Scientist: The target is a branched-chain amino acid aminotransferase/4-amino-4-deoxychorismate lyase from Chamaesiphon: MGNLYWYCGELIAADTIELKIDDPGLLYGATVFTTFKTATLSTYLYELHCDRLRFSIDDLDWCQPDWAKVRSGVAYLMPHFSILRVTIFFDGRELITGRELPPNLANWQQEGVTAIIADGQLTRSLSQHKTGNYLAPWLALKQARNNNIQEAILINDRGDWLETTTGNLWGYRDGCWYTPPLSAGILPGIARSQILATLIQQNRQVLEIEWTPAWVKDLESIGYSNSVIDFIPIHTVITPVGTLNYAASHPAIAEVRSL

The starting nanobody, numbered sequentially along its chain, is: EVQLVESGGGVVQPGGSLRLSCAASGFKFSDYGMYWYRQAAGIERELIASIRSSGKAYYVDSVKGRFTISRDNSENTMYLQMNSLRAEDTGLYYCAKSLLGYGYVPRSPEAIDYWGQGTLVTVSS

Predicted starting complex, target first:
């Protein structure tokens, strides 16, 4: 793969970018972003991703990008990468970069992964937005990966489970699916919305409720979702006081797999 | 089960007013943005107004200044106050909800996951 990205209307054959030293995107993470797979991107899914970006940009009182440039950049980069990230700076500059799917993705989807409960101080700021101020989730994920753990579960000050560093949480018990409510302070994930739609279309019971430390022990199966990995089961959660185990091959997982 | 039930439609003369209501149940109303769409005969549903969970409103140009969207999160109800009604406002008015949350403004009605049954508004002289 050549080093190739899109910035402010131009394809650039490099792996570096020049930013002003006082750029708020650099200094404060003053960006919003979205990430998706190229192979399964429909016009519908693309528009959902853009709509979430538009919402964040408007809510933060930032500048909208030239959406025609965003669309062109995505179109030009799609043949070259399996995953695209669209980043919009506070002033409307668009940056689109690409990467490949993790080589172990299929294995993780089939067998599930281990997660660890993150340090309670490692929270994702402005949690209804996917901003570039991502230091705390990045540190939580890095700490997990340094111990051969694939993900970390972020918690609030009461210890309620919110989301992973990269995705939304899902749990199954006795005929019902569960995911934390948006008011708990989680990202309104695109994959989350598609899983909700699928479950409802199939007449499956789904509830948006808080995941308290006592309540999560009653779940049969859990996993996480995002627009890149679709759904990955979590078979093991390492907590400060012990280990929790969940069924990674529960038959109900088929209901949320294959987004 | 998500339910959206519109009410308040009727027959009114040009220049008149109507207030539509949408009673919502089966979800955490305060977490989600809500939408009003309108459908005239033989035409696709069109967005006319939306309101975020925060109460911030959006209007299309054809209704701006004449319609006011509002919500009461304690009653799980959204409203549309329609003033200075015109013949072209005639149509079926739908309450709508997206599963994405927070009340982004969708580019397409395909982003809407739930629709009410609709309430008919007729503006005729």
């Amino acid at each position: 793969m050549g080093n190739l990205y899109w910035y402010c209307g131009e394809l650039i054959a490099a792996d570096t970018i020049e930013l002003k030293i006082d750029d708020p995107g650099l200094l404060y993470g003053a960006t919003v972003f979205t990430t998706f797979k190229t192979a399964t991107l429909s016009t519908y899914l693309y528009e959902l991703h853009c709509d979430r970006l538009r919402f964040s940009i408007d809510d933060l009182d930032w500048c909208q990008p030239d959406w025609a440039k965003v669309r062109s950049g995505v179109a030009y980069l799609m043949p070259h990468f399996s995953i695209l990230r669209v980043t919009i700076f506070f002033d409307g500059r668009e940056l689109i970069t690409g990467r490949e799917l993790p080589p172990n993705l299929a294995n993780w989807q089939q067998e599930g992964v281990t997660a660890i409960i993150a340090d309670g101080q490692l929270t994702r700021s402005l949690s209804q937005h996917k901003t570039g101020n991502y230091l705390a989730p990045w540190l939580a994920l890095k700490q997990a990966r340094n111990n051969n753990i694939q993900e970390a579960i972020l918690i609030n000050d009461r210890g309620d489970w919110l989301e992973t560093t990269t995705g939304n949480l899902w749990g199954y018990r006795d005929g019902c699916w569960y995911t934390p409510p948006l008011s708990a302070g989680i990202l309104p994930g695109i994959a989350r919305s598609q899983i909700l739609a699928t479950l409802i279309q199939q007449n499956r019971q789904v509830l948006e409720i808080e995941w308290t430390p006592a309540w999560v022990k009653d779940l049969e199966s859990i996993g996480y979702s995002n627009s890149v990995i679709d759904f990955i089961p979590i078979h093991t959660v390492i907590t400060p006081v012990g280990t929790l185990n969940y069924a990674a091959s529960h038959p109900a997982i088929a209901e949320v797999r294959s987004l | 089960e998500v339910q959206l039930v519109e009410s308040g439609g009727g027959v009114v003369q040009p220049g008149g007013s109507l207030r539509l209501s949408c009673a919502a149940s089966g979800f955490k109303f305060s977490d989600y943005g809500m939408y009003w769409y309108r459908q005239a005969a033989g035409i696709e549903r069109e967005l006319i107004a939306s309101i975020r969970s925060s109460g911030k409103a959006y209007y299309v140009d054809s209704v701006k200044g004449r319609f006011t969207i509002s919500r009461d999160n304690s009653e799980n109800t959204m409203y549309l106050q329609m003033n200075s009604l015109r013949a072209e406002d005639t149509g079926l008015y739908y309450c709508a909800k997206s599963l994405l949350g927070y009340g982004y403004v969708p580019r397409s009605p395909e982003a809407i996951d739930y629709w009410g049954q609709g309430t008919l508004v007729t503006v005729s002289s």

All structures and binding effects here are computed, not measured. What does S108T do in the binder's CDR3?

Colleague: The modelled interaction stays about the same. Neither serine nor threonine keeps a steady contact with the target, so the added methyl group probably has little to act on. The starting design stays.

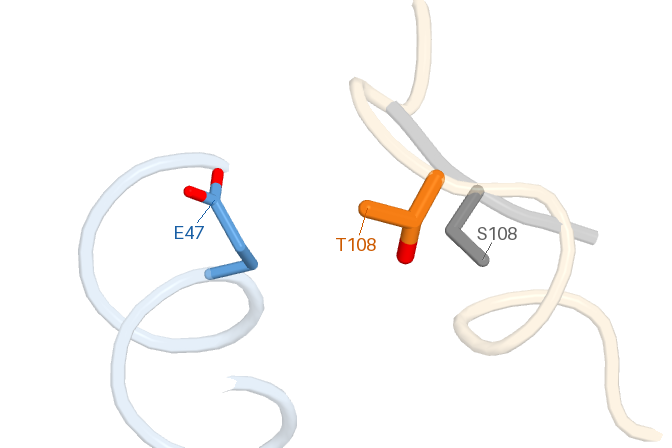
Binder mutation S108T is shown with target E47, with the old side chain gray, the new one orange and the target blue. Here and below, any dashes link polar atoms that lie close in one sampled model; the text follows the consensus of the predictions, so the two can differ.

Scientist: What about L99T, in the same loop?

Colleague: It strengthens the modelled interaction. Leucine lies against target S193, L196, A197 and I200 on a helix. Threonine gives up I200 but hydrogen-bonds to both the side chain and backbone of S193. Binder L100 also gains a backbone hydrogen bond to S193, while losing target I190. A small polar residue seems to suit this spot, and T99 is carried forward.

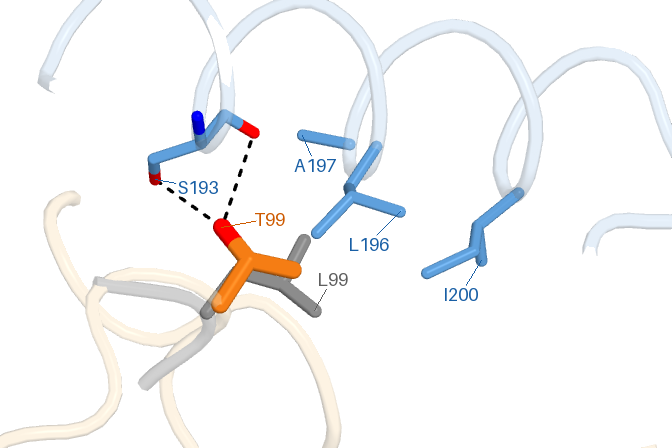
Binder mutation L99T is shown with target S193, L196, A197 and I200.

Scientist: And T99H together with R52T in CDR2?

Colleague: The modelled interaction gets weaker. Binder R52 rests on target F55 and forms salt bridges with D58 and D59, whereas threonine only grazes F55. Histidine at 99 still meets the helix but lacks the hydrogen bonds to target S193, and binder K56 loses its salt bridge to D58. Either mutation could be responsible, and neither is kept.

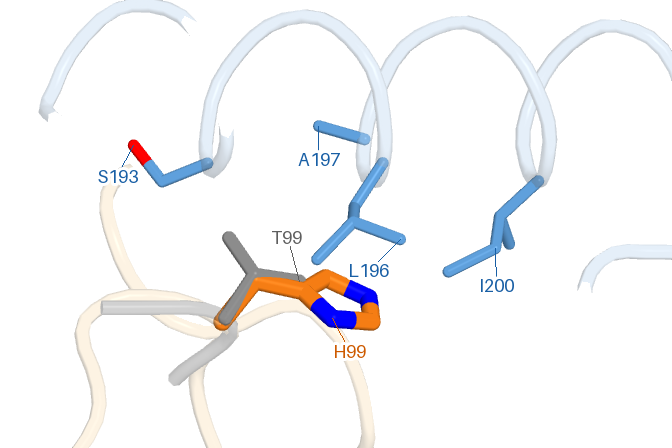
Binder mutation T99H is shown with target S193, L196, A197 and I200.

Scientist: How does a candidate with Y32K in CDR1 and Y104K in CDR3 fare?

Colleague: Its modelled interaction is far weaker, with no reliable placement on the target. In the best design so far, Y32 touches target L182 and hydrogen-bonds to E208, while Y104 lies against target D51 and F55. Flexible lysines may replace those rings poorly despite the nearby acids, but their effects can't be separated.

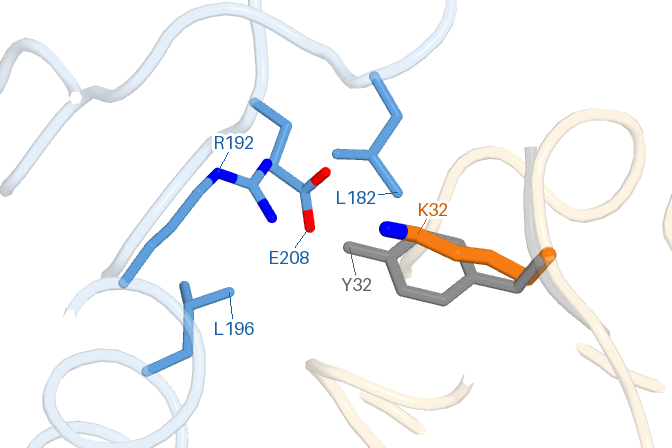
Binder mutation Y32K is laid onto the earlier design's pose beside target L182, R192, L196 and E208.

Scientist: Suppose the binder takes Y32T, with Y102L in CDR3?

Colleague: Again the modelled interaction gets much weaker, and the binder's position is too uncertain to describe new contacts. Threonine probably cannot reach as Y32 does, and leucine removes the ring that sits against target R52, F55 and P188. At least one of these aromatic residues appears important, and both stay.

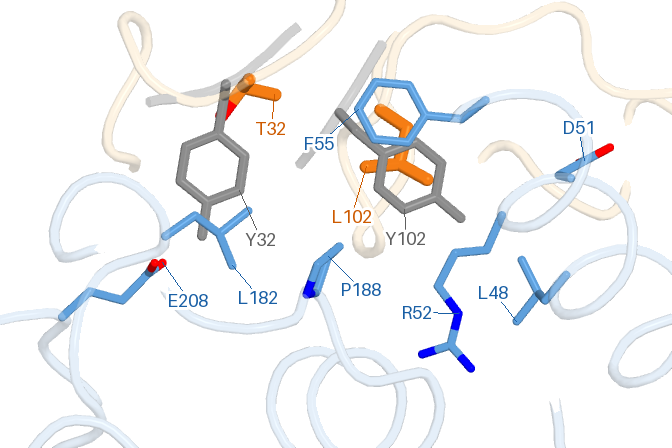
Binder mutations Y102L and Y32T are shown with target R52, F55, L182, P188 and E208.

Scientist: What happens with T99N and E110M, both in CDR3?

Colleague: The modelled interaction gets stronger, making this the best design so far. Asparagine keeps the hydrogen bond to the backbone of target S193, and methionine meets target Y44 as glutamate does, but without a charge. Binder L100 regains target I190 but loses its hydrogen bond, Y104 shifts from target D51 to D58, and binder K56 loses its salt bridge. With such mixed changes, neither mutation can take the credit alone.

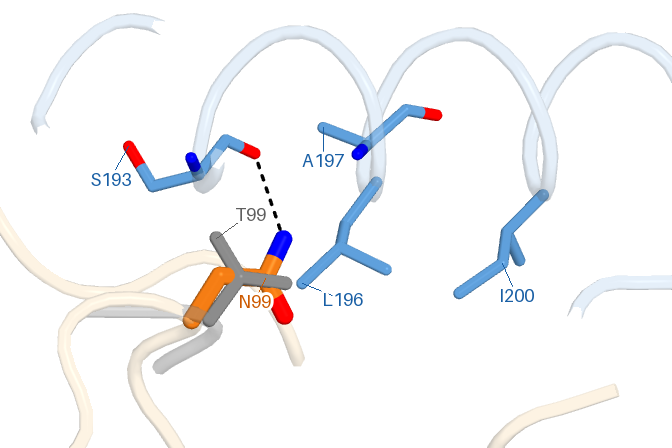
Binder mutation T99N is shown with target S193, L196, A197 and I200.

Scientist: And P106I with S108T, also in that loop?

Colleague: There is little change in the modelled interaction. Proline and isoleucine both just brush target D51. Threonine now touches target E47, but the pair brings no evident benefit and is left behind.

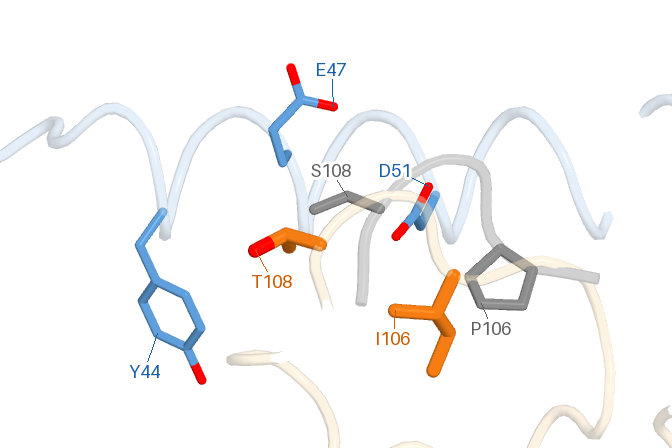
Binder mutations S108T and P106I are shown with target Y44, E47 and D51.

Scientist: What comes of K28L in CDR1 plus Y102F?

Colleague: A stronger modelled interaction, so both are carried forward. Leucine trades lysine's hydrogen bond to target S183 for light contact with P181, S183 and E208. Phenylalanine loses tyrosine's hydrogen bond to the backbone of target R52, but stays against R52 and F55 and adds D51. Those hydrogen bonds seem dispensable, though which mutation helps is unresolved.

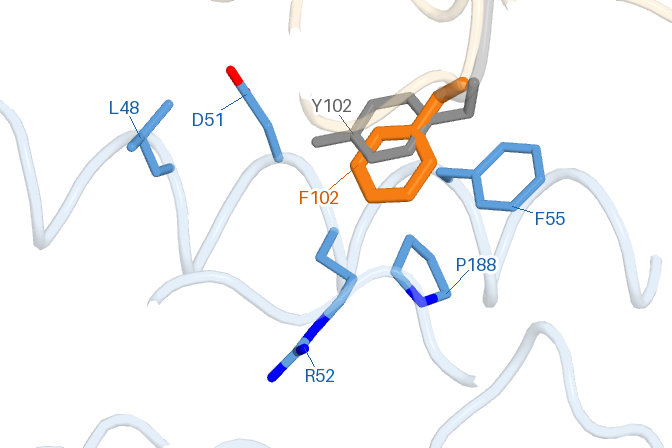
Binder mutation Y102F is shown with target L48, D51, R52, F55 and P188.

Scientist: How about L100R alone, in CDR3?

Colleague: That makes the modelled interaction far weaker. Leucine nestles against target L48, I190 and S193. Arginine keeps L48 and forms a salt bridge with D51, but loses the other two, and binder N99 loses its hydrogen bond to S193. Even with gains elsewhere, including binder K56's restored salt bridge, a long charged side chain seems ill suited to this largely nonpolar patch. Leucine stays.

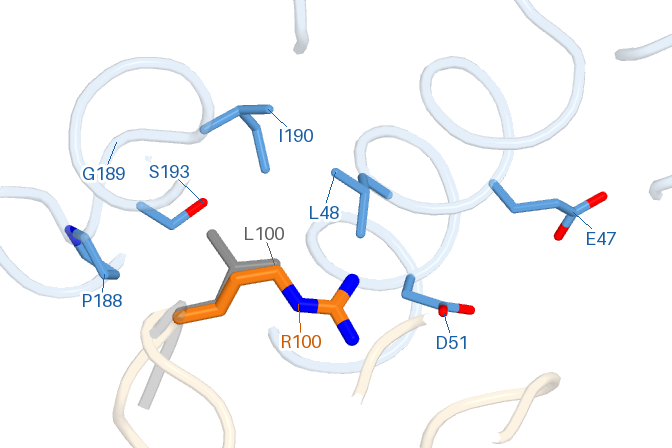
Binder mutation L100R is shown with target L48, D51, I190 and S193.

Scientist: What do D31M in CDR1 and R107W in CDR3 do?

Colleague: They weaken the modelled interaction greatly, leaving no dependable arrangement of the complex. Binder D31 hydrogen-bonds to target S183 and the backbone at L182 and S183. Binder R107 forms a salt bridge with target E47, although it lies near the positive R54 and R71. The hydrophobic replacements cannot reproduce that polar chemistry, which may explain the drop.

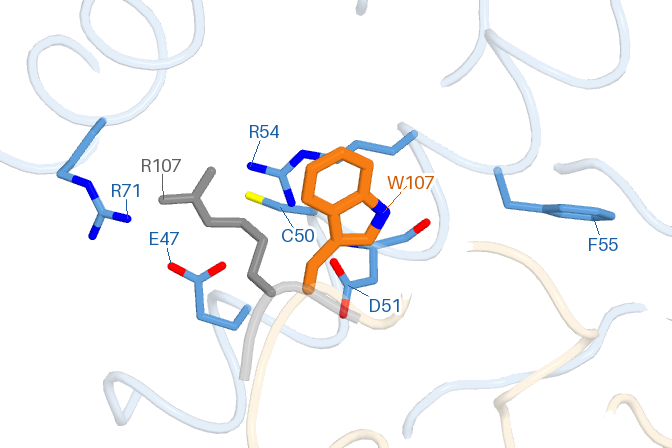
Binder mutation R107W is laid onto the earlier design's pose beside target E47, D51, R54 and R71.

Scientist: And a candidate carrying F102W and Y104E?

Colleague: The modelled interaction weakens. Tryptophan keeps target F55 but exchanges D51 and R52 for Q128 and P188. Binder Y104 lies along target R54, F55 and D58, whereas glutamate holds only F55 and brings negative charge near D58 and D59. Binder R52 also loses its salt bridge to D58. Repulsion is a plausible cause, though the larger ring may contribute.

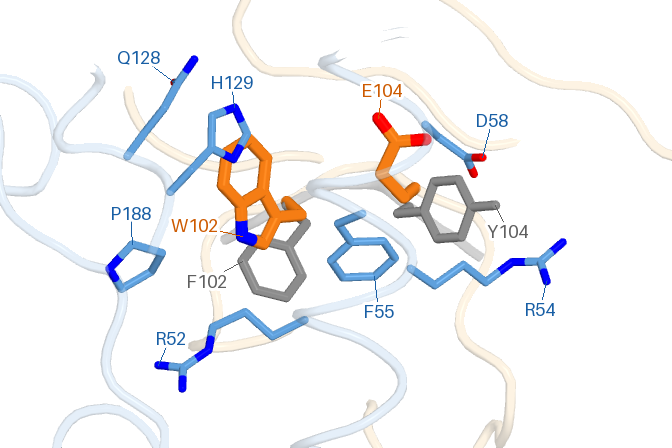
Binder mutations F102W and Y104E are shown with target R52, R54, F55, D58, Q128 and P188.

Scientist: What about R107Y with A111F in CDR3?

Colleague: This pair also gives a weaker modelled interaction. Tyrosine loses arginine's salt bridge and only skims target E47 and D51. Alanine at 111 hardly reaches the target, while phenylalanine presses against Y44, E47 and L48. Either the lost charge or the added bulk could be costly.

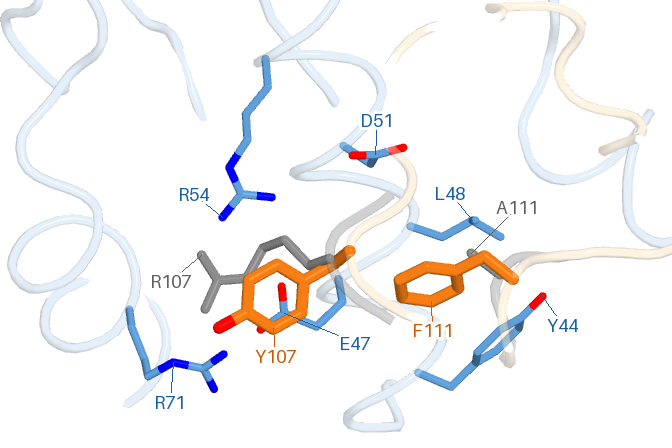
Binder mutations R107Y and A111F are shown with target Y44, E47, L48, D51 and R54.

Scientist: And if R107Y comes with Y58W in CDR2 instead?

Colleague: Then the modelled interaction is essentially unchanged, and the best design so far stands. Binder position 58 has no lasting target contact with either ring. Y107 keeps the backbone hydrogen bond to target D51 and the contact with R54, shedding both the salt bridge and the nearby like charges. Arginine thus looks replaceable, which casts suspicion on A111F and D31M in the earlier pairs without isolating either.

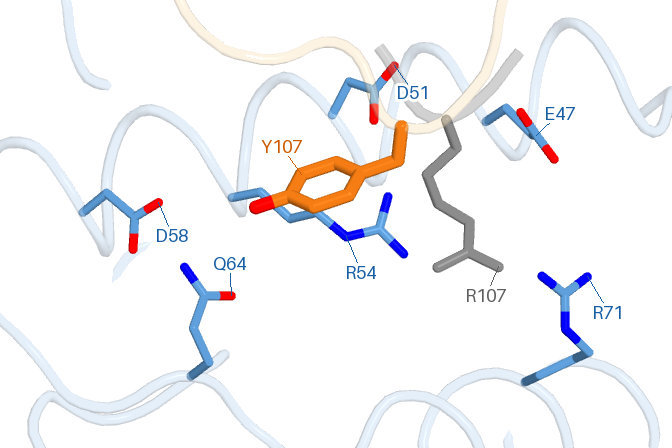
Binder mutation R107Y is shown with target E47, D51, R54 and R71.

Scientist: How does the binder respond to D31E and F102Y?

Colleague: The modelled interaction becomes much weaker. Glutamate retains hydrogen bonds to target S183 and the L182 backbone, but loses the one to the S183 backbone and its packing against L182. Tyrosine keeps target F55 but leaves D51 and R52 for Q128, L182 and P188. Both mutations are chemically modest, so precise fit probably matters at one site or both.

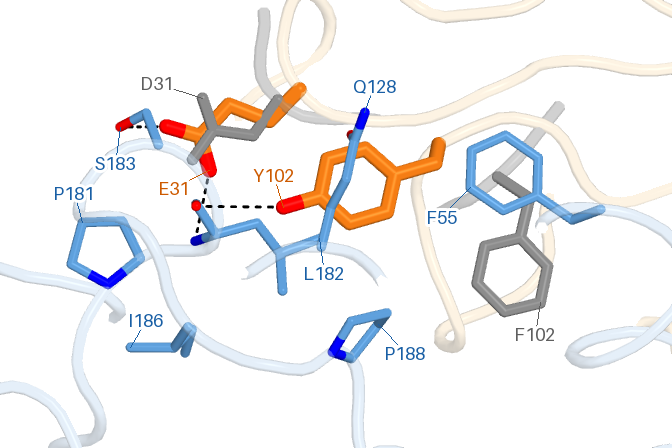
Binder mutations D31E and F102Y are shown with target F55, Q128, L182, S183 and P188.

Scientist: What about L28I with Y114I in CDR3?

Colleague: Together they strengthen the modelled interaction and give a new best design so far. I28 settles against target P181 and E208, which leucine only brushes, while I114 largely gives up tyrosine's contact with target I200. Binder V105 gains target D51, Y104 leaves target R54 and F55, and binder D31 loses its bond to the L182 backbone. Isoleucine's branching may fit better at 28, but its effect isn't isolated.

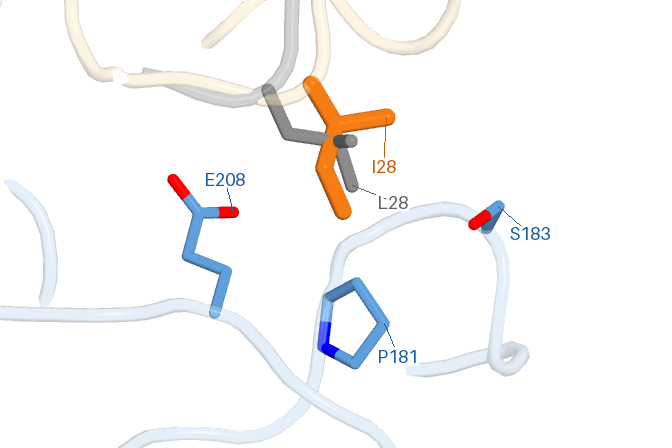
Binder mutation L28I is shown with target P181, S183 and E208.

Scientist: Does V105I in CDR3 change anything?

Colleague: The modelled interaction holds roughly level, so valine remains. It sits against target D51 and F55, while isoleucine makes only glancing contact with D51 and R54. The contacts don't explain why that loss costs so little.

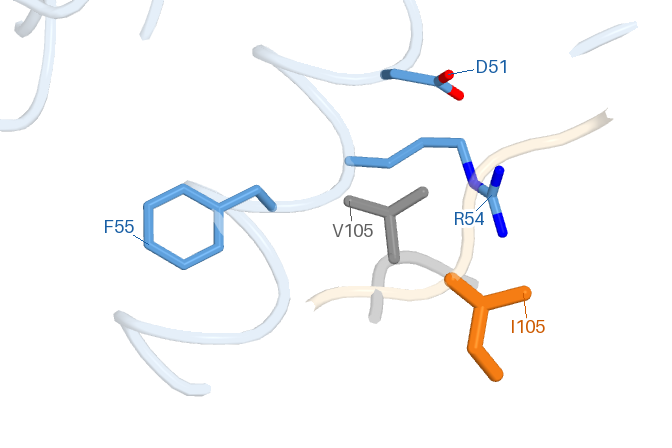
Binder mutation V105I is shown with target D51, R54 and F55.

Scientist: And L100I combined with F102Y?

Colleague: The modelled interaction gets weaker. Isoleucine keeps target L48 and S193 but misses I190. Tyrosine again leaves target D51 and R52, reaching Q128 and hydrogen-bonding to the L182 backbone. New contacts from binder Y104, R107 and M110 apparently don't compensate. Both returns to tyrosine are consistent with a preference for phenylalanine, though each comes with another mutation.

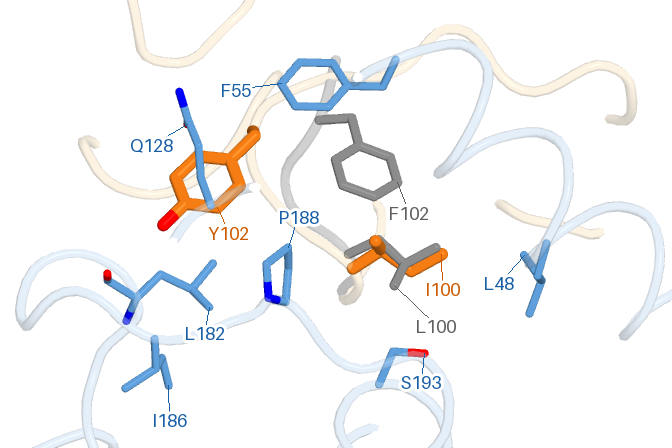
Binder mutations F102Y and L100I are shown with target L48, F55, Q128, L182, P188 and S193.

Scientist: Which design ranks best overall?

Colleague: The one differing from the start by K28I, L99N, Y102F, E110M and Y114I. Its modelled interaction is far stronger than the starting design's, and its interface is predicted with confidence. Its sequence is: EVQLVESGGGVVQPGGSLRLSCAASGFIFSDYGMYWYRQAAGIERELIASIRSSGKAYYVDSVKGRFTISRDNSENTMYLQMNSLRAEDTGLYYCAKSNLGFGYVPRSPMAIDIWGQGTLVTVSS

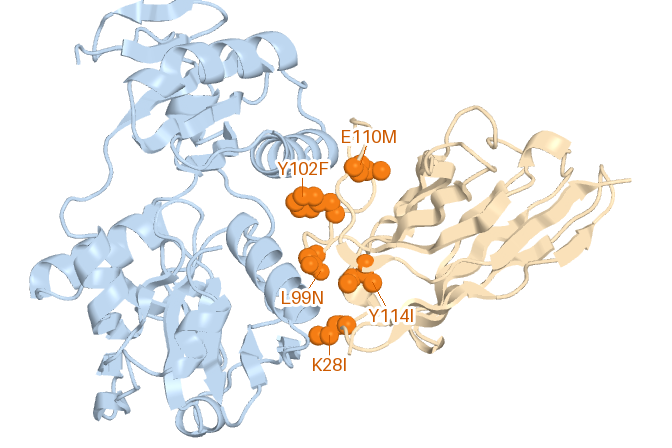
The whole final complex is shown with the target pale blue, the binder pale orange and the side chains that differ from the start as orange spheres.

Scientist: So what does this target want from a binder?

Colleague: The predictions favor a small polar residue at binder position 99, threonine or asparagine, to hydrogen-bond with target S193, and leucine at 100 against target L48 and I190. Single mutations support the importance of both positions.

Paired mutations suggest phenylalanine at binder 102 against target R52 and F55. In CDR1, they point to isoleucine at 28 beside target P181, aspartate at 31 bonding to target S183, and tyrosine at 32 reaching target L182 and E208. Binder R52 and K56 supply positive charge for target D58. Binder R107 pairs with target E47 and D51, although tyrosine can be tolerated there.

The predictions argue against arginine at binder 100 and, less directly, against an acid at 104, a bulky ring at 111, a longer side chain at 31, or removing the ring at 32 along with that at 102 or 104. They favor a close fit, since an added salt bridge or hydrogen bond does not by itself ensure a stronger modelled interaction.